What a Sulfotransferase Surface Asks of a Small Helical Binder

A loop phenylalanine is the landmark of this site: a broad, greasy ring on the surface of a sulfotransferase domain-containing protein from Rhodobacterales. A second phenylalanine lies within reach of the same binder, and charged residues surround the pair. The binder is a 63-residue minibinder whose first two helices and adjoining loops face the target. Nobody has made or tested any protein described here; the structures and the binding effects are all computed.

Target sequence: MDLMPTTLPLFETAASSGCAEKTYVIFGGRRGGTTAVAGVCQRLGLFIGSGLEANLEDLSFRKIHGMEHIRETIDERNEKFQVWGWKHPTPHSYLSSVVPNLRNPRFIVVSRDTAAHAAGMMEREDRSAEESLRLHVKTERQNLDFVFKHKMPTLFVSYEKLLVNPDETILDLAQFLGFSATPRKIRQINSFIHPGRYEPVDTIGKARNFLNQLLGRTSNTV

Starting design: MTISEAMEAIIENLPPDYSIEDIREVLRGNLKKLPDLSDEELDKLIKAAMAEEERKKGKKKKK

This is the structural model for those sequences.
């Protein structure tokens, strides 16, 4: 009857949630749904950079620029913004080394179904099933190791739950970010998630349930 | 980057149907050194930034 939780918060504290300064890092894995989640956060109001790639990665945070450049970027953002973040897929790369430079760091970790993630890697990256499954598990373990090492406030988000229960996932993200999410904002954000094909799950379900009640049925042909 | 550039970057990525009040809330929540402006004064800056964004889109369409 009631909707199941779509996200998992860890390590939240009143000190962190109540602090005006918050820095978010969005990560998960390549082809793991991080772009979709980052796009939702951005549309909720989170600044995640300028001059972004289509995958919503901030070029200023690419490792090729060197660690001094990355720390200078963090310093500039800390000066201008009280709430900001970036999307970076591989926390085991450099993220641990810059956590001390962030003000009130908070993490958004995106997970994807094992089978769906592996199948996508097989199709798009010409990987074997074994390689794809093992890479998925390795990535999930690395993400958990990072989160439990630092114990900063973290929200785990399922990519699949975002697609099938977008409104609930958007509300959880908004609460974690500290931004409002009116029904109008949620509708606009859903257009990003499902461009041209968006139907709110509760809207479709309500119409189907109403028709079933009128016709005395338990299912219909939609 | 300047504060004006940061405002434009934020506005560019918000849905176009957001009200001025929604945009103002986002800007006040994100920017550390936003000038001590009244809501009316900030709304004027928001409207100017939205107009500039529309001008940039018009130039891209011509090219």
């Amino acid at each position: 009857m009631d909707l199941m939780p779509t996200t998992l918060p860890l390590f939240e504290t009143a000190a962190s949630s109540g602090c005006a300064e918050k820095t978010y890092v969005i990560f998960g894995g390549r082809r793991g749904g991080t772009t979709a989640v980052a796009g939702v956060c951005q549309r909720l109001g989170l600044f995640i950079g300028s001059g972004l790639e289509a995958n919503l990665e901030d070029l200023s945070f690419r490792k090729i620029h060197g660690m001094e450049h990355i720390r200078e970027t963090i310093d500039e953002r800390n000066e201008k913004f009280q709430v900001w973040g970036w999307k970076h897929p591989t926390p085991h790369s450099y993220l641990s080394s810059v956590v001390p430079n962030l003000r009130n760091p908070r993490f958004i970790v995106v997970s994807r179904d094992t089978a769906a993630h592996a199948a996508g890697m097989m199709e798009r990256e010409d990987r074997s099933a074994e390689e794809s499954l093992r890479l998925h598990v390795k990535t999930e373990r690395q993400n958990l190791d990072f989160v439990f090492k630092h114990k900063m406030p973290t929200l785990f988000v399922s990519y699949e739950k975002l697609l099938v229960n977008p409104d609930e996932t958007i509300l959880d993200l908004a609460q974690f970010l500290g931004f409002s999410a009116t029904p109008r904002k949620i509708r606009q954000i859903n257009s990003f998630i499902h461009p041209g094909r968006y139907e709110p799950v509760d809207t479709i379900g309500k119409a189907r349930n109403f028709l079933n009640q009128l016709l005395g049925r338990t299912s219909n042909t939609v | 980057m300047t504060i004006s550039e940061a405002m434009e970057a934020i506005i560019e990525n918000l849905p176009p149907d957001y009200s001025i009040e929604d945009i103002r809330e986002v800007l006040r929540g994100n920017l550390k050194k936003l000038p001590d402006l009244s809501d009316e004064e900030l709304d004027k800056l928001i409207k100017a930034a939205m107009a500039e964004e529309e001008r940039k889109k018009g130039k891209k369409k011509k090219k």

The landmark is target Phe81, and its partner is Phe47. In the starting model, binder Ala6 and Leu31 rest against Phe81, while Ala9 and Ile10 rest against Phe47. Lys32 pairs with target Glu21, and Asp22 with target Arg184. Each mutant below is compared with the working design, meaning the best one so far.

1. What happens when the loop between the helices changes at two places, P15I + S19A? Pro15 touches target Arg43 and Gln188, while Ser19 only grazes Arg184. The double mutant underperforms the working design in silico by a wide margin, so both original residues stay. The model gives no trustworthy placement for either new side chain. Losing proline's stiffness may contribute, but the pair cannot be separated.

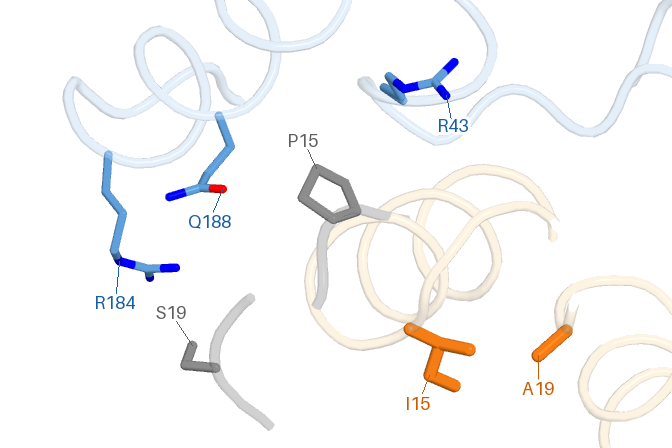
P15I and S19A near target Arg43, Arg184 and Gln188, with old side chains gray, new ones orange and target residues blue. In every panel, a dashed line is a polar contact in that particular model; a bond that most other predictions lack is treated as absent in the text.

2. Does Tyr18 need its hydroxyl? Y18F removes it from a loop residue whose side chain hydrogen-bonds to the backbone of target Arg43 and whose ring lies against Lys185. The mutant matches the working design in silico, and Tyr18 is kept. Phe18 now sits against Arg43 and Gln188, and Asn13 gains a backbone hydrogen bond to Gln42, while Glu25 loses its bond to Ser180. The aromatic ring probably preserves much of the residue's value.

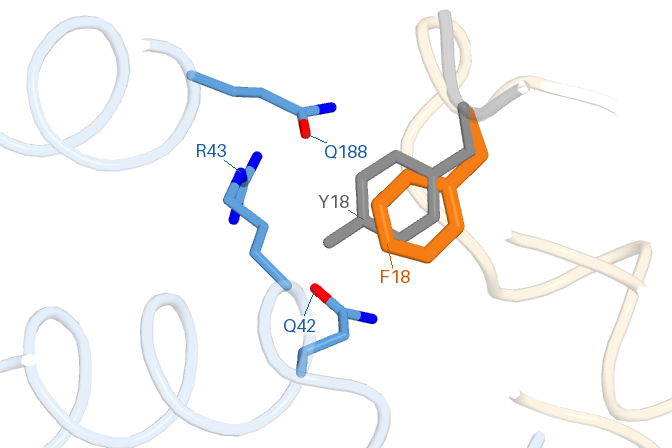
Y18F beside target Gln42, Arg43 and Gln188.

3. Can an acid stand just after helix 2, where Leu31 covers target Phe81? L31E tests this. In silico the mutant falls far short, underperforming the working design, which retains Leu31. Glu31 has no reliable predicted position. A charged side chain is likely a poor substitute for a greasy one beside an aromatic ring.

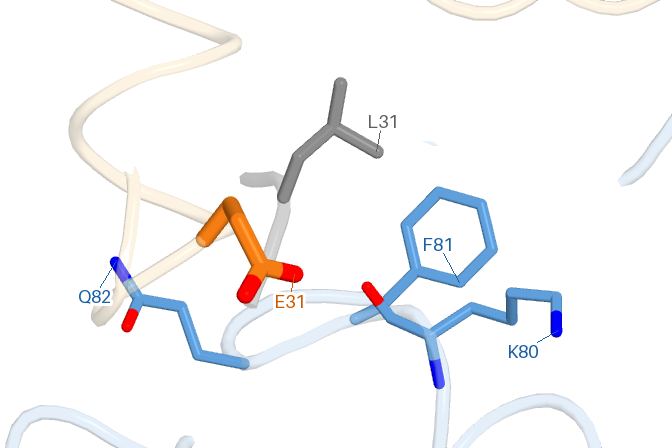
L31E near target Lys80, Phe81 and Gln82.

4. Would a large aromatic find a use at the edge of the loop? S19W replaces a small serine that makes only marginal contact with target Arg184. The mutant underperforms in silico, though not drastically, and Ser19 remains. Trp19 cannot be placed with confidence, so the contacts do not explain the result; its bulk may simply be hard to accommodate.

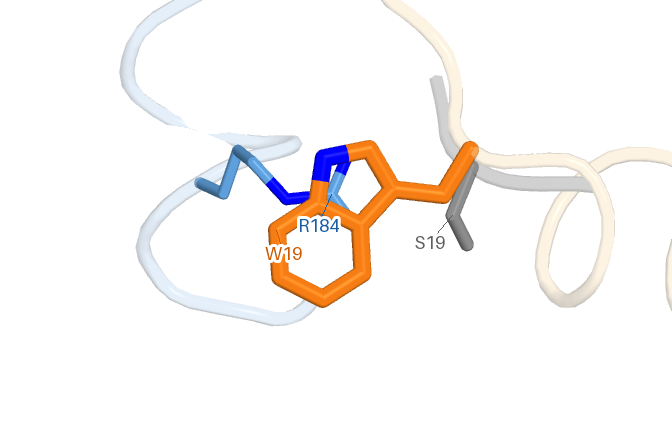
S19W beside target Arg184.

5. How do two polar contacts fare when both residues change, in Y18R + N30L? Tyr18 bonds to the backbone of Arg43 and touches Lys185. Asn30, near the end of helix 2, bonds through its side chain to the backbone of target Gly45, while its own backbone pairs with Gln82 and Val83. This mutant underperforms by a large margin in silico, and neither mutation is carried forward. Neither new side chain has a dependable pose. Arg18 would bring positive charge near Arg43 and Lys185, and Leu30 cannot replace the amide's hydrogen bond, but the blame cannot be divided.

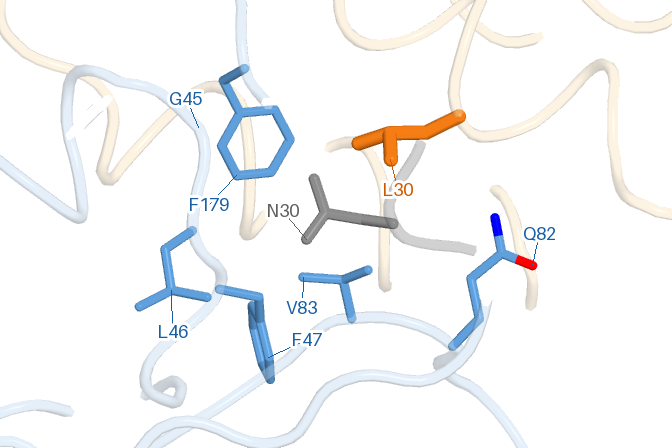
N30L with target Gly45, Leu46, Phe47, Gln82, Val83 and Phe179.

6. Is a nonpolar residue of another shape enough against Phe81? L31P keeps the position greasy but swaps leucine's flexible side chain for a rigid ring. The answer in silico is a steep drop: the mutant underperforms, and Leu31 stays. Pro31's contacts are not resolved. Proline's smaller, stiffer shape probably suits this spot less well, so being nonpolar does not seem sufficient.

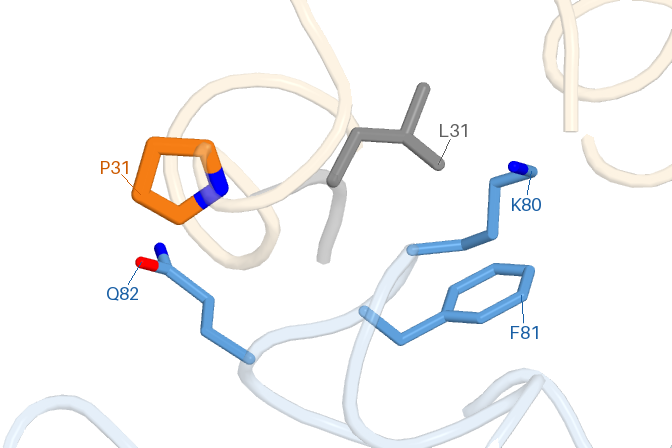
L31P near target Lys80, Phe81 and Gln82.

7. What if the acid at this position is shorter? L31D again puts a negative charge where leucine meets Phe81, now on a more compact side chain. It underperforms the working design heavily in silico, leaving Leu31 in place. No contacts for Asp31 can be trusted, but the loss of greasy surface is again a likely cause.

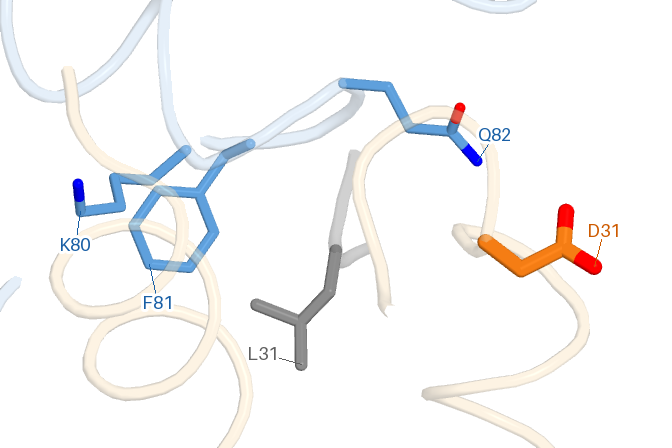
L31D near target Lys80, Phe81 and Gln82.

8. And if the side chain is removed altogether? L31G takes away everything leucine offers Phe81 without adding charge. The mutant underperforms in silico, once more by a wide margin, and is set aside. The model does not settle on a pose around Gly31. Since no charge is involved, the missing bulk itself is the probable problem.

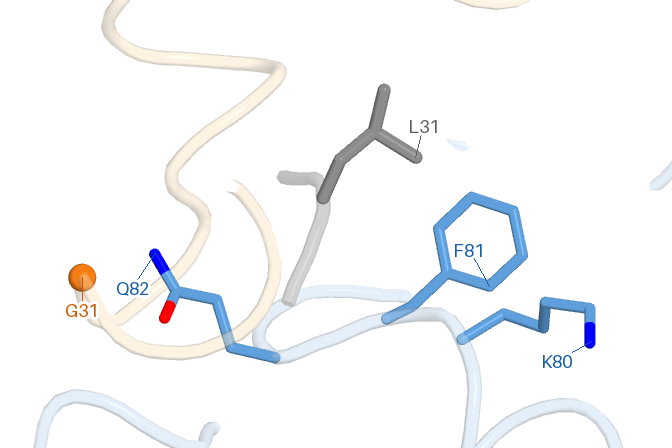
L31G near target Lys80, Phe81 and Gln82.

9. Can bulk be moved from the loop to helix 1? A9I + P15A enlarges the small residue facing target Phe47 and trims the proline that touches Arg43 and Gln188. In silico this mutant underperforms, and the working design keeps Ala9 and Pro15. Neither replacement is confidently positioned. Isoleucine may be too large for its place, or alanine too small for its own; the pair does not say which.

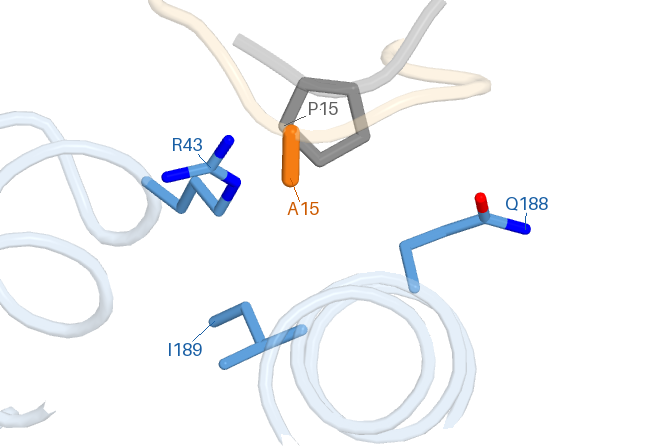
P15A near target Arg43, Gln188 and Ile189.

10. What does one extra carbon do at position 30? N30Q lengthens the side chain that bonds to the backbone of Gly45, at a residue whose backbone also pairs with Gln82 and Val83. The mutant outperforms its parent in silico and becomes the new working design. Gln30 bonds to the backbones of both Gly45 and Phe47 and rests against Val83, though its backbone now pairs only with Gln82. The whole pose shifts: Tyr18 gains a bond to the backbone of Leu44, while Glu25 loses Ser180 and Arg28 loses its backbone bond to Gln82. The likeliest benefit is longer reach with the same amide.

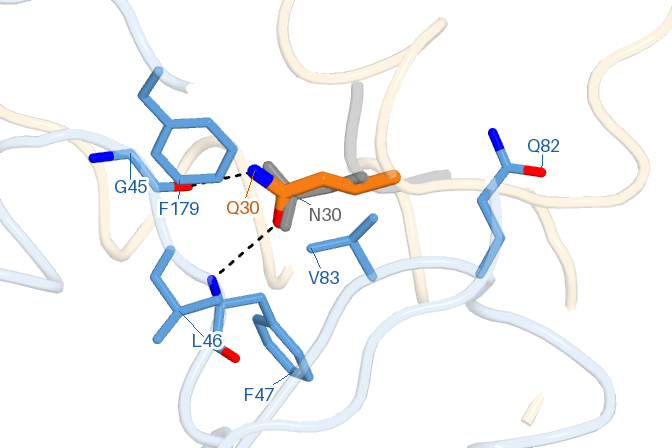
N30Q with target Gly45, Leu46, Phe47, Gln82, Val83 and Phe179.

11. Is there room for a slightly larger, polar residue against Phe81? A6T alters helix 1 where a small alanine meets that ring. The mutant underperforms by a large margin in silico, so Ala6 is retained. Thr6 has no firm predicted contacts. Its added size and hydroxyl probably fit poorly beside the aromatic surface.

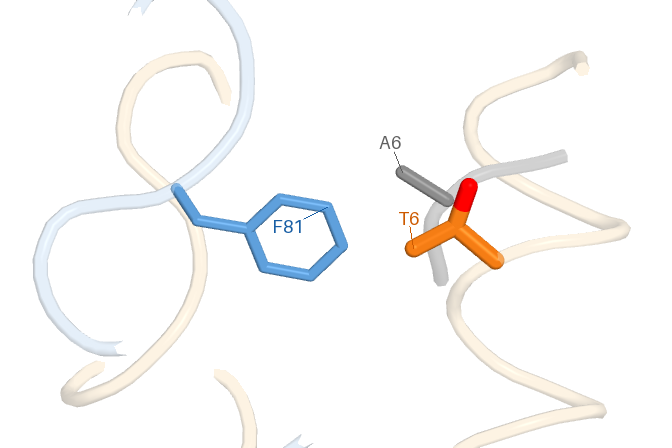
A6T beside target Phe81.

12. Could Val26, on helix 2, do more with a longer side chain? It scarcely reaches target Gly45, and V26L extends it. The mutant underperforms in silico, and Val26 stays. Leu26 does settle against Gly45, and Gln30 gains contact with Phe179, but the pose shifts, costing Leu14 its contact with Gly45 and Tyr18 its bond to Leu44's backbone. The larger side chain may be disturbing its neighbors.

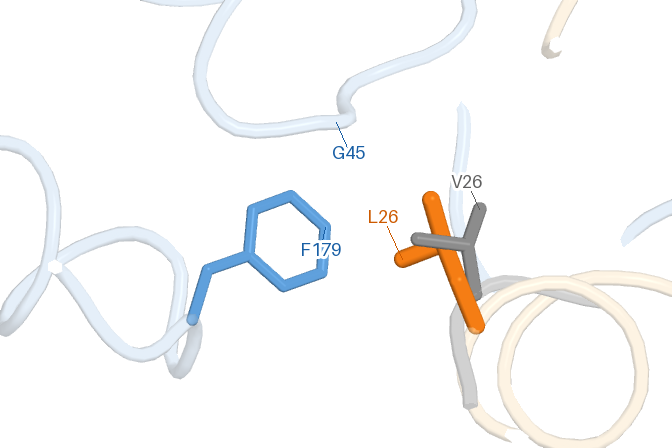
V26L with target Gly45 and Phe179.

13. How much depends on the charge of Lys32? In the loop after helix 2, this lysine forms a salt bridge with target Glu21, bonds to the backbone of Asn78 and lies along Lys80, Phe81 and Gln82, although Arg103 is a nearby like charge. K32E reverses its sign. In silico the mutant underperforms severely, and the lysine is kept. No confident contacts emerge for Glu32, but placing an acid opposite Glu21 would plausibly replace attraction with repulsion.

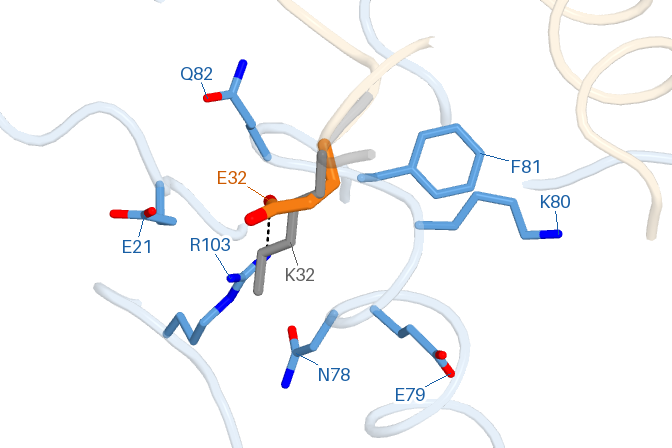
K32E among target Glu21, Asn78, Glu79, Lys80, Phe81, Gln82 and Arg103.

14. Does helix 1 need bulk where Ile10 touches both Phe47 and Phe81? I10A cuts that side chain to a single carbon. The mutant underperforms the working design in silico, and the gap is large, so Ile10 remains. Ala10's own contacts are uncertain. It probably leaves too little greasy surface for the two rings.

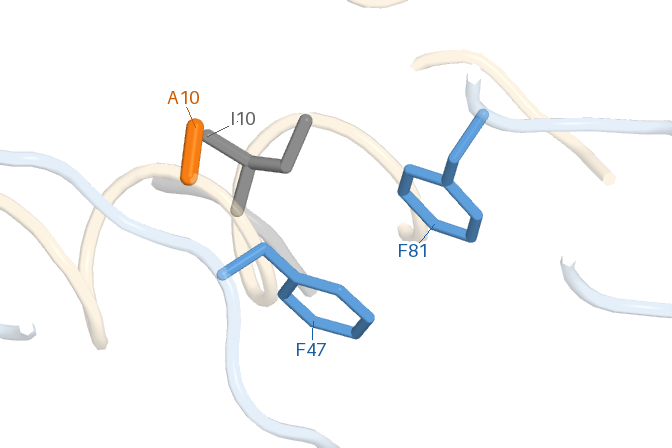
I10A between target Phe47 and Phe81.

15. Can Gln30 give up its neutral amide for an acid? T2N + Q30E tests that alongside a change at Thr2, which barely meets Lys80. Gln30 bonds to the backbones of Gly45 and Phe47, pairs with Gln82 through its own backbone and rests on Val83. The double mutant underperforms far behind its parent in silico, and neither mutation is adopted. The model is unsure where both new residues go. Glutamate's negative charge may be unwelcome here, though Asn2 could share responsibility.

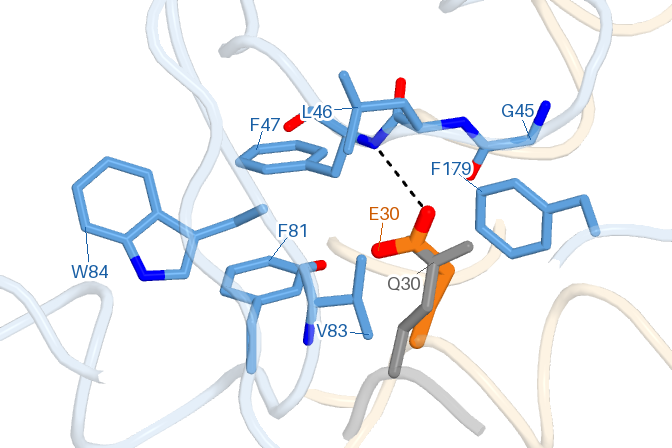
Q30E near target Gly45, Leu46, Phe47, Phe81, Val83, Trp84 and Phe179.

16. Does charge matter where the binder hardly touches the target? Arg28, on helix 2, has only slight contact with Gln82, and R28E reverses its charge. In silico the mutant underperforms by a wide margin, and Arg28 stays. Glu28 has no reliable pose, and the known contacts do not account for so large a drop.

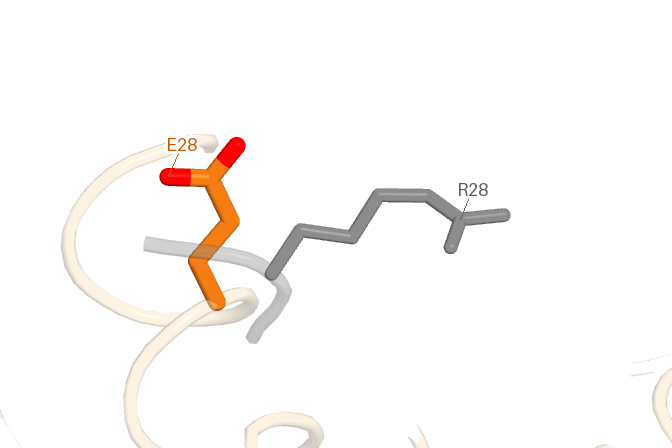
R28E on the working design's pose, with no target residue close enough to be drawn.

17. What do two conservative changes on separate helices do? I10V trims the residue touching Phe47 and Phe81, while D22E lengthens the acid paired with Arg184; together they form one mutant. It outperforms its parent in silico, and both mutations enter the working design. Val10 still reaches both rings, and Glu22 keeps the salt bridge, although Met1 loses contact with Phe81. Preserving both kinds of chemistry probably helps, but which mutation brings the gain is unknown.

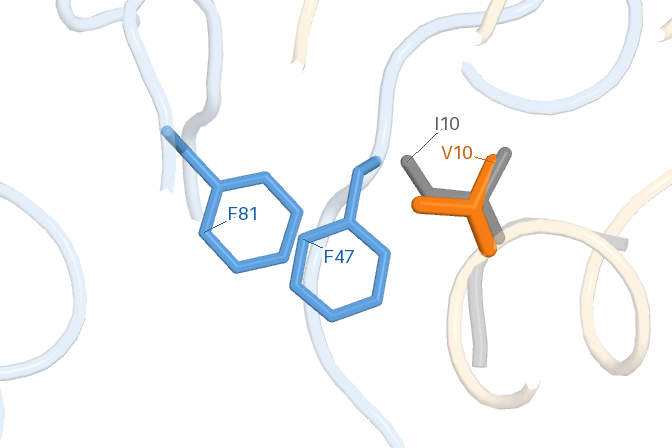
I10V beside target Phe47 and Phe81.

18. Can a bare position on helix 2 carry a side chain? Gly29 offers only a backbone hydrogen bond to Gln82, and G29I adds a branched, greasy group. The mutant outperforms the working design in silico and takes its place. Ile29 keeps that backbone bond and also touches Val83 and Phe179. Glu25 regains its bond to Ser180, while Met1 loses a backbone bond to Glu76. New nonpolar contact is the likely source of the gain.

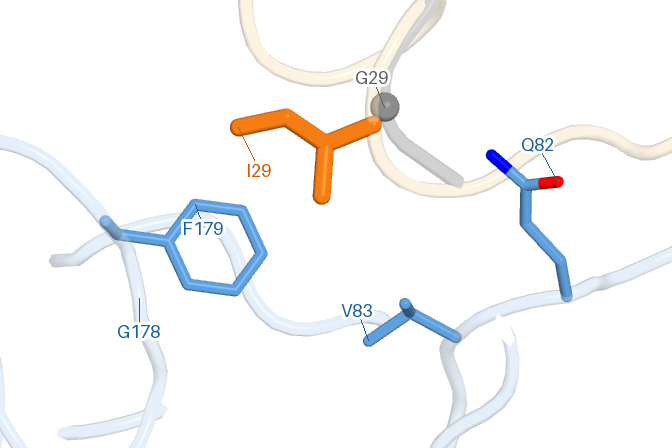
G29I with target Gln82, Val83, Gly178 and Phe179.

The best design overall is this last one, carrying I10V, D22E, G29I and N30Q. It outperforms the starting design by a wide margin in silico.

Final design: MTISEAMEAVIENLPPDYSIEEIREVLRIQLKKLPDLSDEELDKLIKAAMAEEERKKGKKKKK

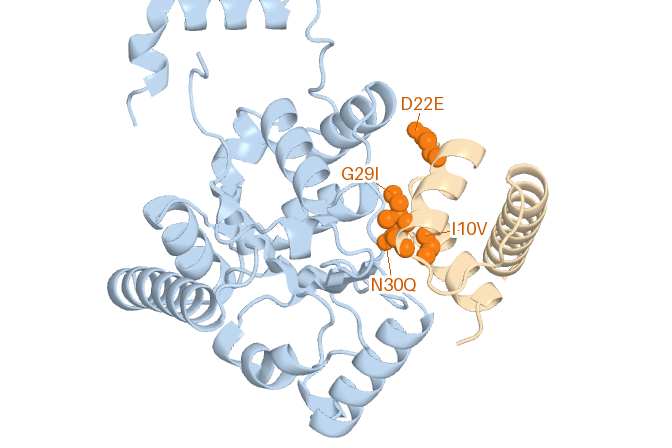
The final complex, with the target pale blue, the binder pale orange and the changed side chains as orange spheres.

What does this target want from a binder? Around Phe81, the predictions favor leucine at position 31: acids, proline and glycine all fare much worse there. On helix 1, they favor a small alanine at position 6 and a branched, greasy residue at position 10, where alanine is too little. Ala9 also looks best left small, though its only test is tied to a change at Pro15.

At the end of helix 2, a neutral amide with glutamine's reach suits position 30, and isoleucine at 29 adds useful cover over Val83 and Phe179. Leucine and glutamate at 30 fare badly, but only in company with other mutations. Position 32 calls for a positive charge facing Glu21, and position 22 for an acid facing Arg184; glutamate serves there, without proof that it beats aspartate.

In the connecting loop, an aromatic ring at 18 is favored, with or without its hydroxyl, and Pro15 is safest kept. The predictions advise against tryptophan at 19, extra bulk at 26 and an acid at 28, even though the contacts do not explain that last penalty.